# Nanobody mutations at the surface of a HicA toxin

The surface covered by the starting nanobody takes in two helices of the target, an adjoining strand and loops, and both ends of its chain. The target is a bacterial HicA family toxin from a type II toxin-antitoxin system.

Target sequence: MLERAQDHPSGVKFRELCALAECFGFFPVRQKGSHHIFKREGFQKLLNFQESGSMAKAYQVRQLLSALEELGVL

Starting nanobody: QVQLQESGGGLVQAGGSLRLSCAASGRTSGTLNYGWFRQAPGKEREFVAAVIVRDGSTYNADSVKGRFTISRDNAKNTVSLQMNSLKPEDTAVYYCAALTYDRSTRSLYAYWGQGTQVTVSS

Predicted complex (target, then binder):
């Protein structure tokens, strides 16, 4: 099955967004209710993904993409 | 399209070792990393390990750190997971994943294999 993440919404499940973050070294450090907070060693920004239903929101995907661009892994 | 084929799963006693392999085929240009995930019955799929194609750096989930090692063989276009000191808690279906980026659409894609069962008995 082809699954995709992109800077436009639809088609990316929230669990897939979290898995993508982990594949690039962002690990969960805290969960406050529906908020999943990820940190990567050597990167100063946290990623805060609020779980709302089964799908990721476009801005969450954009947050991940921006972090990856800043890290230079794209 | 990237196609992924896992192999190497099976039944093993606690304390034992297994080596999983994942053969990647099809269009692999633009691949950013490879990963292993697992899903135990009644649980959500969880991250196990990843390797970044650009620089070869690796990441492991805390639960497997020191026991599992991900590696990539560019020549064979394969990704492997060496699993040592296996515990009953490691019992799950293990999935290989490939993550690609399309710059023209600024899109990330995940491709998944079908999974291979690992069962660790006491």
């Amino acid at each position: 099955m082809l699954e995709r993440a992109q800077d436009h919404p639809s088609g990316v499940k929230f669990r897939e967004l979290c898995a993508l973050a982990e594949c690039f070294g962002f690990f969960p450090v805290r969960q406050k209710g529906s908020h999943h907070i990820f940190k990567r060693e050597g990167f100063q920004k946290l990623l805060n993904f609020q779980e709302s239903g089964s799908m990721a929101k476009a801005y969450q995907v954009r947050q991940l993409l921006s972090a990856l661009e800043e890290l230079g892994v794209l | 399209q990237v196609q992924l084929q896992e192999s190497g799963g099976g039944l093993v006693q606690a304390g034992g070792s297994l080596r999983l392999s994942c053969a990647a085929s099809g269009r692999t240009s633009g691949t950013l990393n490879y990963g292993w995930f697992r899903q135990a019955p009644g649980k959500e799929r969880e991250f196990v390990a990843a390797v970044i194609v650009r620089d070869g750096s690796t990441y492991n989930a805390d639960s497997v750190k020191g026991r599992f090692t991900i590696s990539r063989d560019n020549a064979k276009n394969t990704v492997s997971l060496q699993m040592n000191s296996l515990k009953p808690e490691d019992t799950a279906v293990y999935y290989c994943a490939a993550l690609t980026y399309d710059r023209s659409t600024r899109s990330l894609y995940a491709y998944w294999g079908q999974g291979t069962q690992v069962t660790v008995s006491s």

All structures and outcomes here are in silico predictions from a model's assessment of the interface, not measurements. Each round mutates the running best and is compared with it. Numbering is sequential along each chain and follows no antibody scheme.

## Round 1: L32M, A50W and Y59Q

With L32M in CDR1 and A50W and Y59Q in CDR2, the nanobody underperforms the starting design in silico by a wide margin. The original residues cover the target's C23–F27 stretch: A50 lies against C23, L32 and Y59 touch F24, and Y59 also hydrogen-bonds to the target's R40. The variant cannot be placed reliably. Tryptophan may be too bulky beside C23, but the three effects cannot be separated.

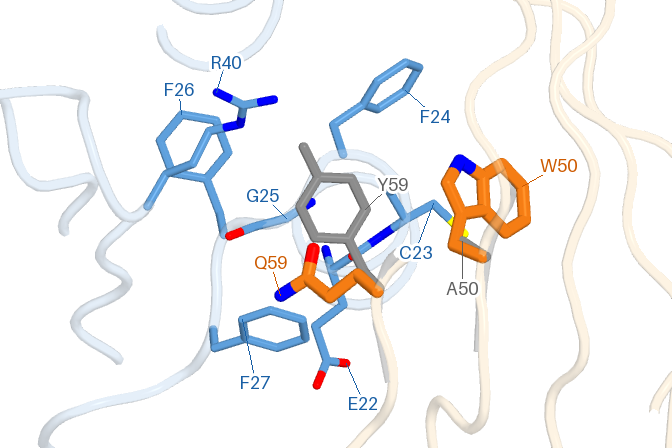
Y59Q and A50W laid onto the earlier pose near target C23, F24, F27 and R40, with old side chains gray, new ones orange and target residues blue. Only one of the repeated predictions is pictured each time, with dashes for its possible hydrogen bonds; a bond that most other predictions lack is treated as absent in the text.

## Round 2: L99V

L99V, in CDR3, outperforms the starting design in silico and becomes the running best. Leucine touches L20 and C23 on a target helix, and valine keeps both contacts while adding F24. The shorter, branched side chain probably fits this hydrophobic patch more closely.

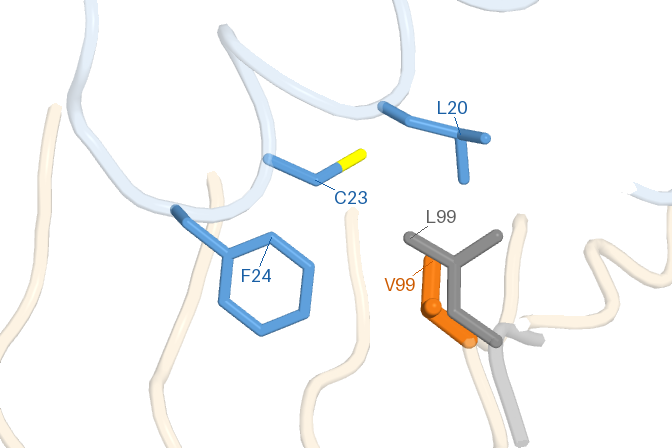
L99V beside target L20, C23 and F24.

## Round 3: L32A

The CDR1 mutation L32A outperforms the running best in silico and is carried forward. Alanine stays against the target's F24 but gives up leucine's contact with L74. Elsewhere, the binder's I52 reaches target V73, and its Y101 and R106 gain hydrogen bonds to target E69 and S66, although its N33 and W112 each lose one. Removing bulk may let neighboring loops settle against the target.

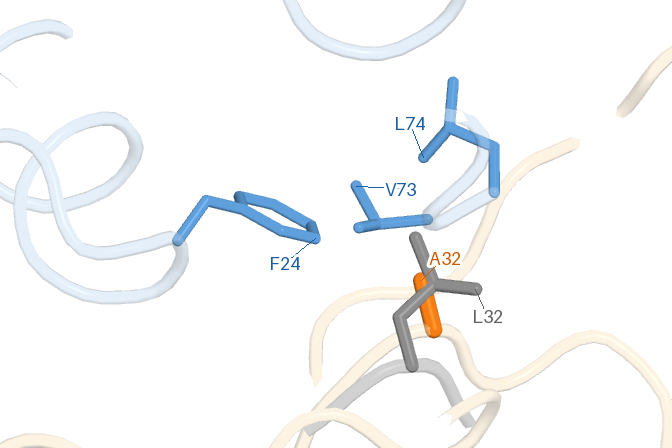
L32A with target F24, V73 and L74.

## Round 4: R54K

R54K, in CDR2, leaves in silico performance about level and is not adopted. Arginine touches V73 at the target's C-terminus and hydrogen-bonds to the backbone of G72 and L74. Lysine keeps the positive charge and all but the G72 bond, which therefore seems dispensable.

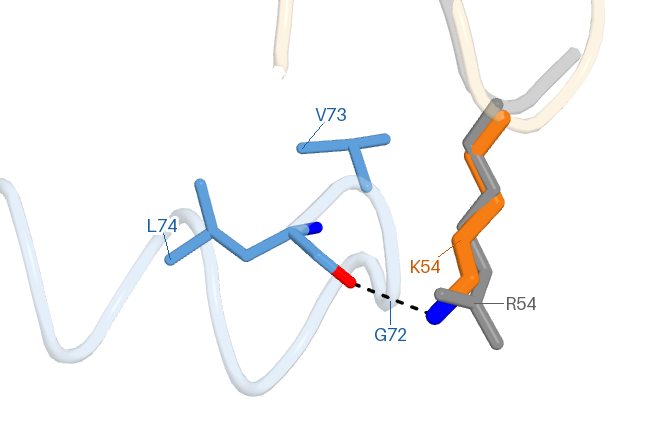
R54K next to target G72, V73 and L74.

## Round 5: N33S

Carrying N33S in CDR1, the nanobody outperforms the running best in silico and replaces it. Asparagine at this stage only touches the target's F24. Serine lies against both C23 and F24 and restores the hydrogen bond to the C23 backbone lost in round 3. A small hydroxyl-bearing side chain plausibly allows a closer approach to the end of this helix.

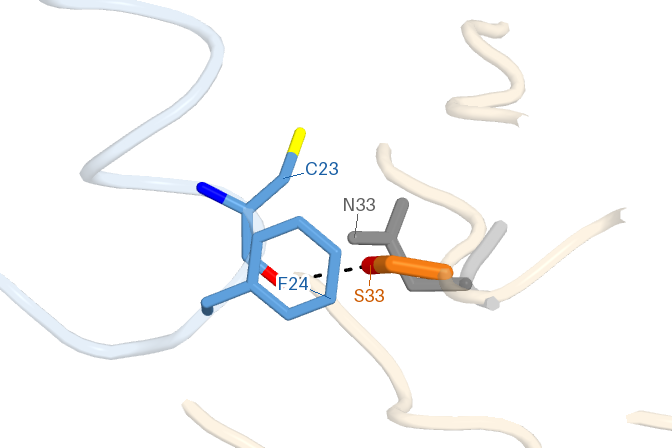
N33S at target C23 and F24.

## Round 6: R106P, S107E and L108R

The CDR3 mutations R106P, S107E and L108R together underperform severely in silico. Beforehand, R106 forms salt bridges with the target's D7 and E69, S107 touches its Q6, and L108 rests on its L65 while pairing backbones with A5. No dependable pose emerges for the variant. Proline may distort the loop, or arginine may be ill suited to the leucine's hydrophobic site.

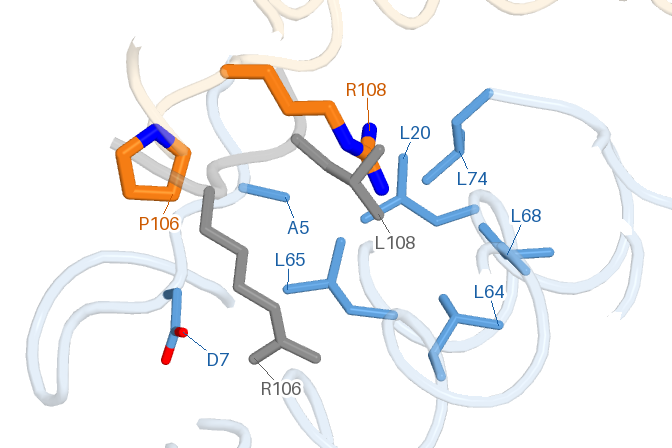
L108R and R106P laid onto the earlier pose near target A5, D7, L20, L64 and L65.

## Round 7: R103E, S107T and L108S

Combining R103E, S107T and L108S in CDR3 gives a design that greatly underperforms in silico. R103 only grazes the target's L74, while S107 and L108 engage its Q6, A5 and L65. The pose shifts, none of the new residues holds a stable contact, and the binder's E44 loses its salt bridge to target R15. Loss of the hydrophobic leucine is a plausible cause, though it is not isolated.

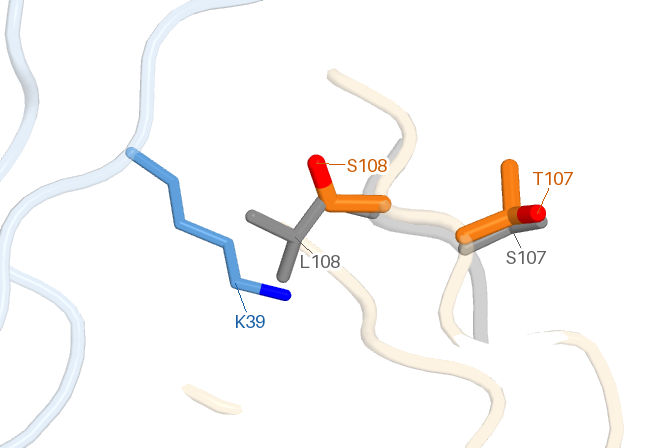
L108S and S107T, with the old binder laid onto the new pose and target K39 drawn.

## Round 8: S107T

S107T alone performs on a par with the running best in silico, so serine stays. Threonine touches the target's Q6 just as serine does, and added binder contacts with target M1 and E3 bring no evident benefit. This tolerance suggests that the decline in round 7 owes more to R103E, L108S or the combination.

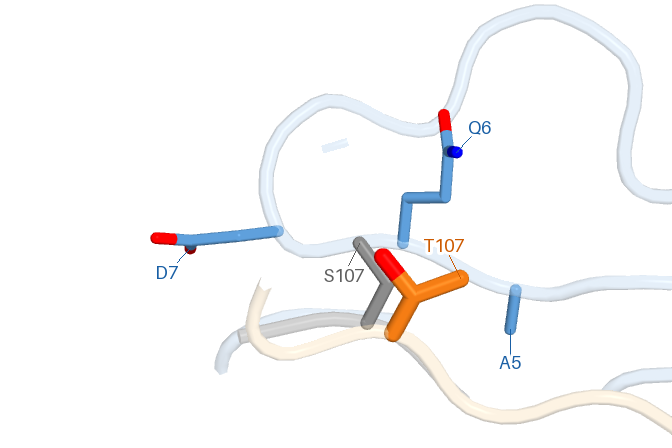
S107T alongside target A5, Q6 and D7.

## Round 9: R106Y

For R106Y, in CDR3, the in silico result is essentially unchanged, and the mutation is set aside. Tyrosine gives up arginine's salt bridges to target D7 and E69 and its hydrogen bond to S66. It still lies against L65 and hydrogen-bonds to E69, while the binder's Y101 loses its own bond to that glutamate. The salt bridges appear replaceable.

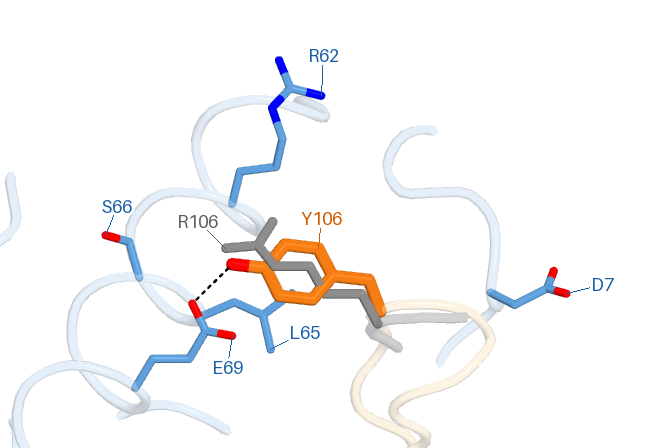
R106Y among target D7, R62, L65, S66 and E69.

## Round 10: R54K

R54K, now on the design containing S33, matches the running best in silico without displacing it. Here arginine and lysine both touch the target's V73 and hydrogen-bond to the L74 backbone. Either long, basic side chain seems to serve this end of the target.

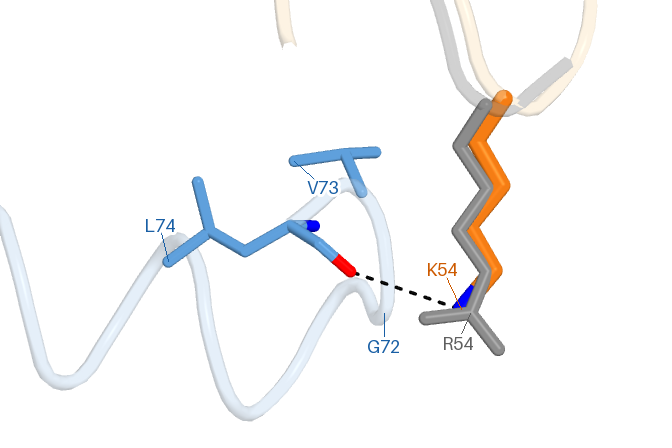
R54K beside target G72, V73 and L74.

## Round 11: R103G, R106I and L108R

A variant with R103G, R106I and L108R in CDR3 underperforms heavily in silico. The mutations replace a marginal contact with target L74, the salt bridges to D7 and E69, and the leucine resting on L65. The resulting pose is too uncertain to interpret. L108R is shared with round 6, which hints that charge is unwelcome there, but both rounds also alter other residues.

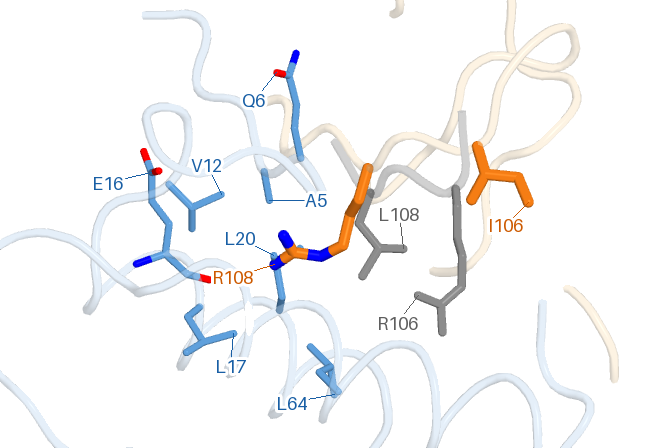
L108R and R106I laid onto the earlier pose near target V12, E16, L17, L20 and L64.

## Round 12: S33W

S33W, in CDR1, underperforms the running best by a large margin in silico. Tryptophan retains serine's contacts with target C23 and F24, including the hydrogen bond to the backbone. The losses fall in the binder's framework, where F37, E44 and F47 stop resting against target A19, R15 and E22, respectively. The large ring may lever the framework away from the helix.

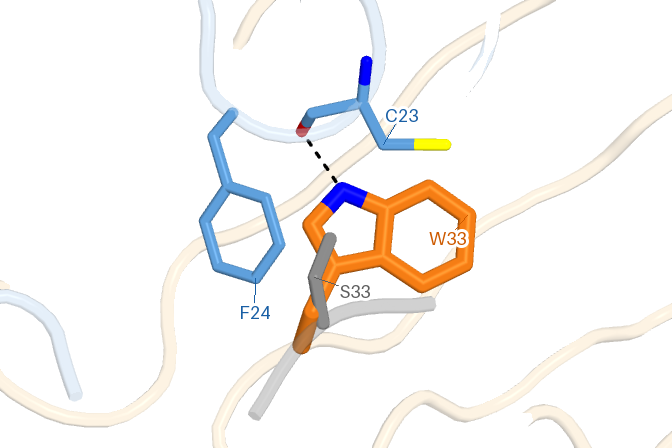
S33W against target C23 and F24.

## Round 13: R106K

With R106K in CDR3, in silico performance holds about steady, and the running best stands. Lysine only brushes the target's L65 and E69 and reproduces neither of arginine's salt bridges. As in round 9, these ion pairs appear to add little, perhaps because water competes for them.

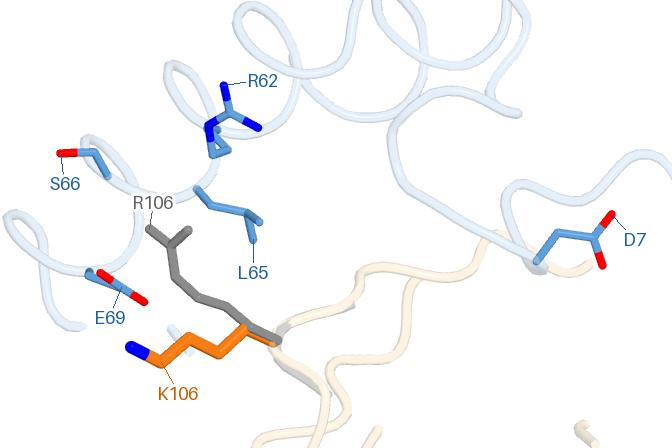
R106K near target D7, R62, L65, S66 and E69.

## Round 14: Y101K

The CDR3 mutation Y101K makes no appreciable difference in silico and is not kept. Tyrosine touches the target's L65 and L74 and hydrogen-bonds to E69, whereas lysine retains only the L74 contact. The binder's L108 meanwhile reaches target L20. The aromatic ring and its hydrogen bond seem to be optional.

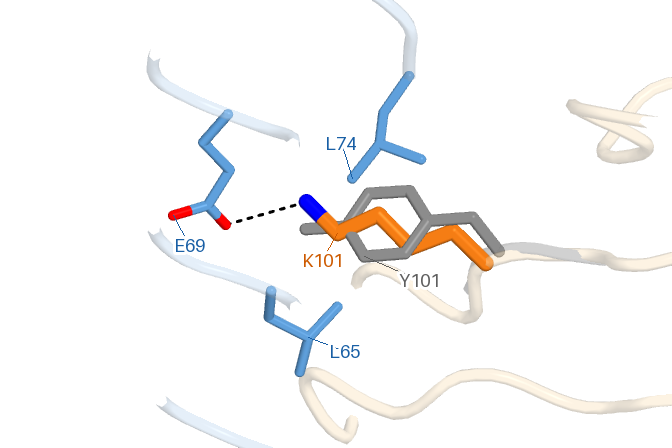
Y101K with target L65, E69 and L74.

## Round 15: R54N, R106F and L108M

Together, R54N in CDR2 and R106F and L108M in CDR3 roughly equal the running best in silico and are not carried forward. Asparagine keeps the contact with target V73 without the hydrogen bond to L74, and phenylalanine makes only glancing contacts around L65 and E69. Methionine lacks leucine's backbone pairing with target A5 but spreads across L20, F24, L65 and L68. This is the only replacement at 108 so far that stays hydrophobic, which may be why it is tolerated.

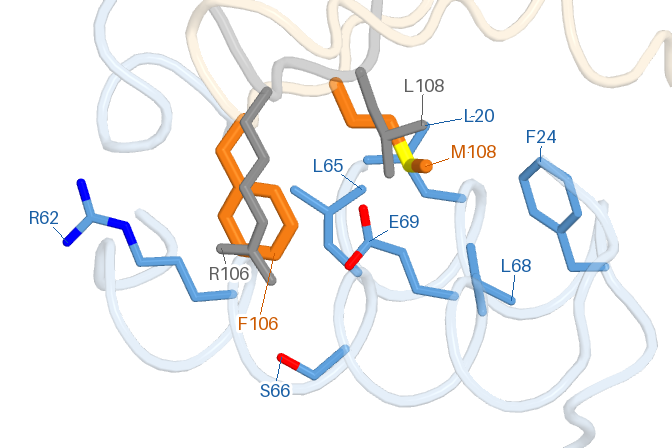
L108M and R106F near target L20, F24, R62, L65, L68 and E69.

## Round 16: T105R, R106Y and Y109K

T105R, R106Y and Y109K, all in CDR3, jointly outperform the running best in silico, and all three are retained. Position 105 has no stable target contact before or after. Y106 trades arginine's salt bridges for a place against target R62, L65 and E69, with a hydrogen bond to E69. Y109 touches the target's R4 and Q6, whereas K109 only skims L20. The binder's L108 also gains target L20, and its A110 forms a backbone hydrogen bond to target E16.

CDR3 thus appears to move from the target's N-terminal segment toward the helices. R106Y alone is neutral in round 9, so the gain probably needs at least one of its partners, but no single mutation can be credited.

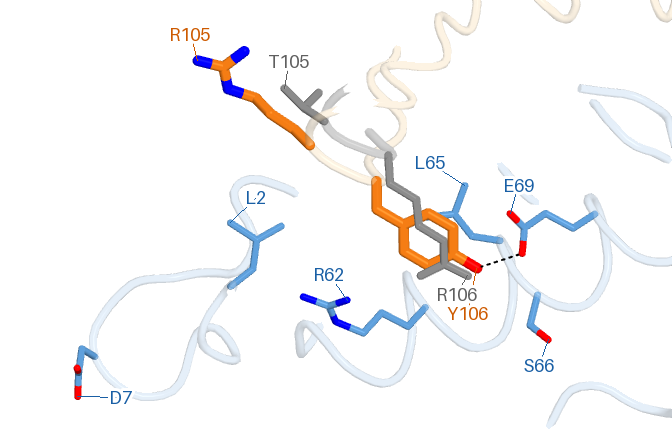
R106Y and T105R with target L2, D7, R62, L65, S66 and E69.

## Round 17: S33I

Introducing S33I in CDR1 yields a design that underperforms sharply in silico. Isoleucine still touches target C23 and F24, but its side chain cannot supply serine's hydrogen bond to the C23 backbone. The binder's V99 also loses target C23, and its A110 loses E16. Since tryptophan keeps the bond and fares poorly too, excess bulk is the likelier common explanation.

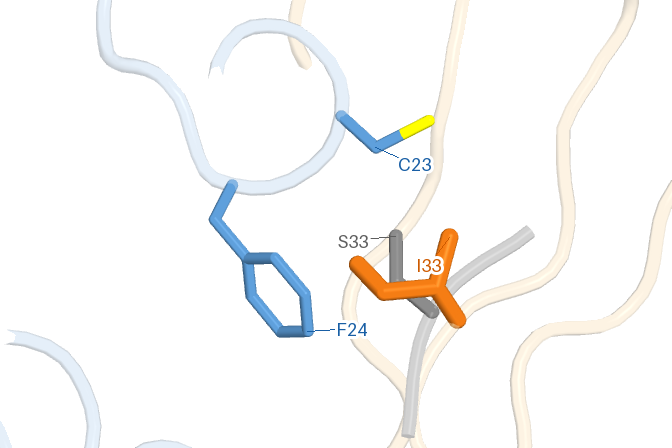
S33I beside target C23 and F24.

## Round 18: S33N, I52T and R54Y

S33N in CDR1, with I52T and R54Y in CDR2, underperforms the running best in silico by a wide margin. Asparagine preserves serine's contacts with target C23 and F24. Threonine loses isoleucine's contact with F24 and only grazes V73, while tyrosine forms neither of arginine's hydrogen bonds to the G72 and L74 backbone. S33N reverses a favorable mutation and CDR2 appears to loosen, but their shares of the decline are unknown.

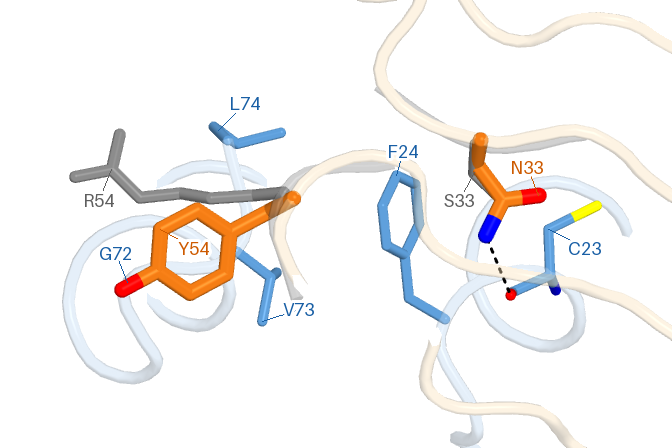
S33N and R54Y near target C23, F24, G72, V73 and L74.

## The best design

The best design comes from round 16 and carries L32A, N33S, L99V, T105R, R106Y and Y109K. It far outperforms the starting nanobody in silico, and its interface is predicted with confidence.

Final nanobody: QVQLQESGGGLVQAGGSLRLSCAASGRTSGTASYGWFRQAPGKEREFVAAVIVRDGSTYNADSVKGRFTISRDNAKNTVSLQMNSLKPEDTAVYYCAAVTYDRSRYSLKAYWGQGTQVTVSS

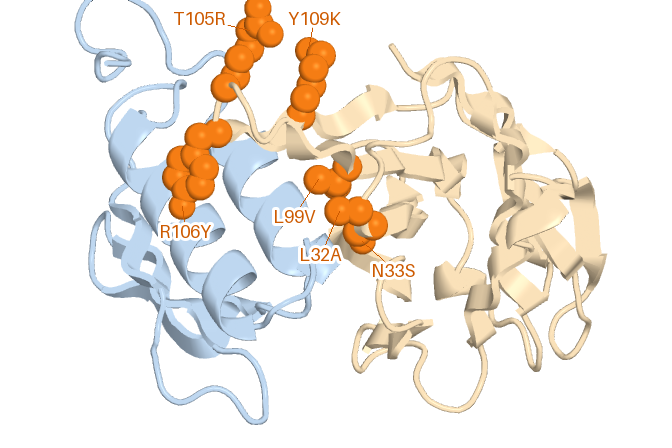
The final complex, with the target pale blue, the binder pale orange and side chains that differ from the start as orange spheres.

## What the predictions favor against this target

The modelled interface centers on the target's hydrophobic L20, C23 and F24. The predictions favor compact binder residues here: alanine at 32, valine at 99 and, at 33, a serine that hydrogen-bonds to the C23 backbone. The binder's F37, F47, A50, I52 and Y59 surround this center, although none is tested alone.

Binder position 108 appears to need a hydrophobic side chain, such as leucine or methionine, against target L20 and L65. The periphery is more permissive, accepting arginine or lysine at binder position 54, tyrosine or lysine at 101, serine or threonine at 107, and arginine, lysine or tyrosine at 106. The best design has R105, Y106 and K109 as a set, with CDR3 lying on the target's helices.

Above all, the predictions argue against bulky residues at binder position 33. Arginine or serine at 108 and tryptophan at 50 also look unfavorable, though that evidence comes only from combined mutations.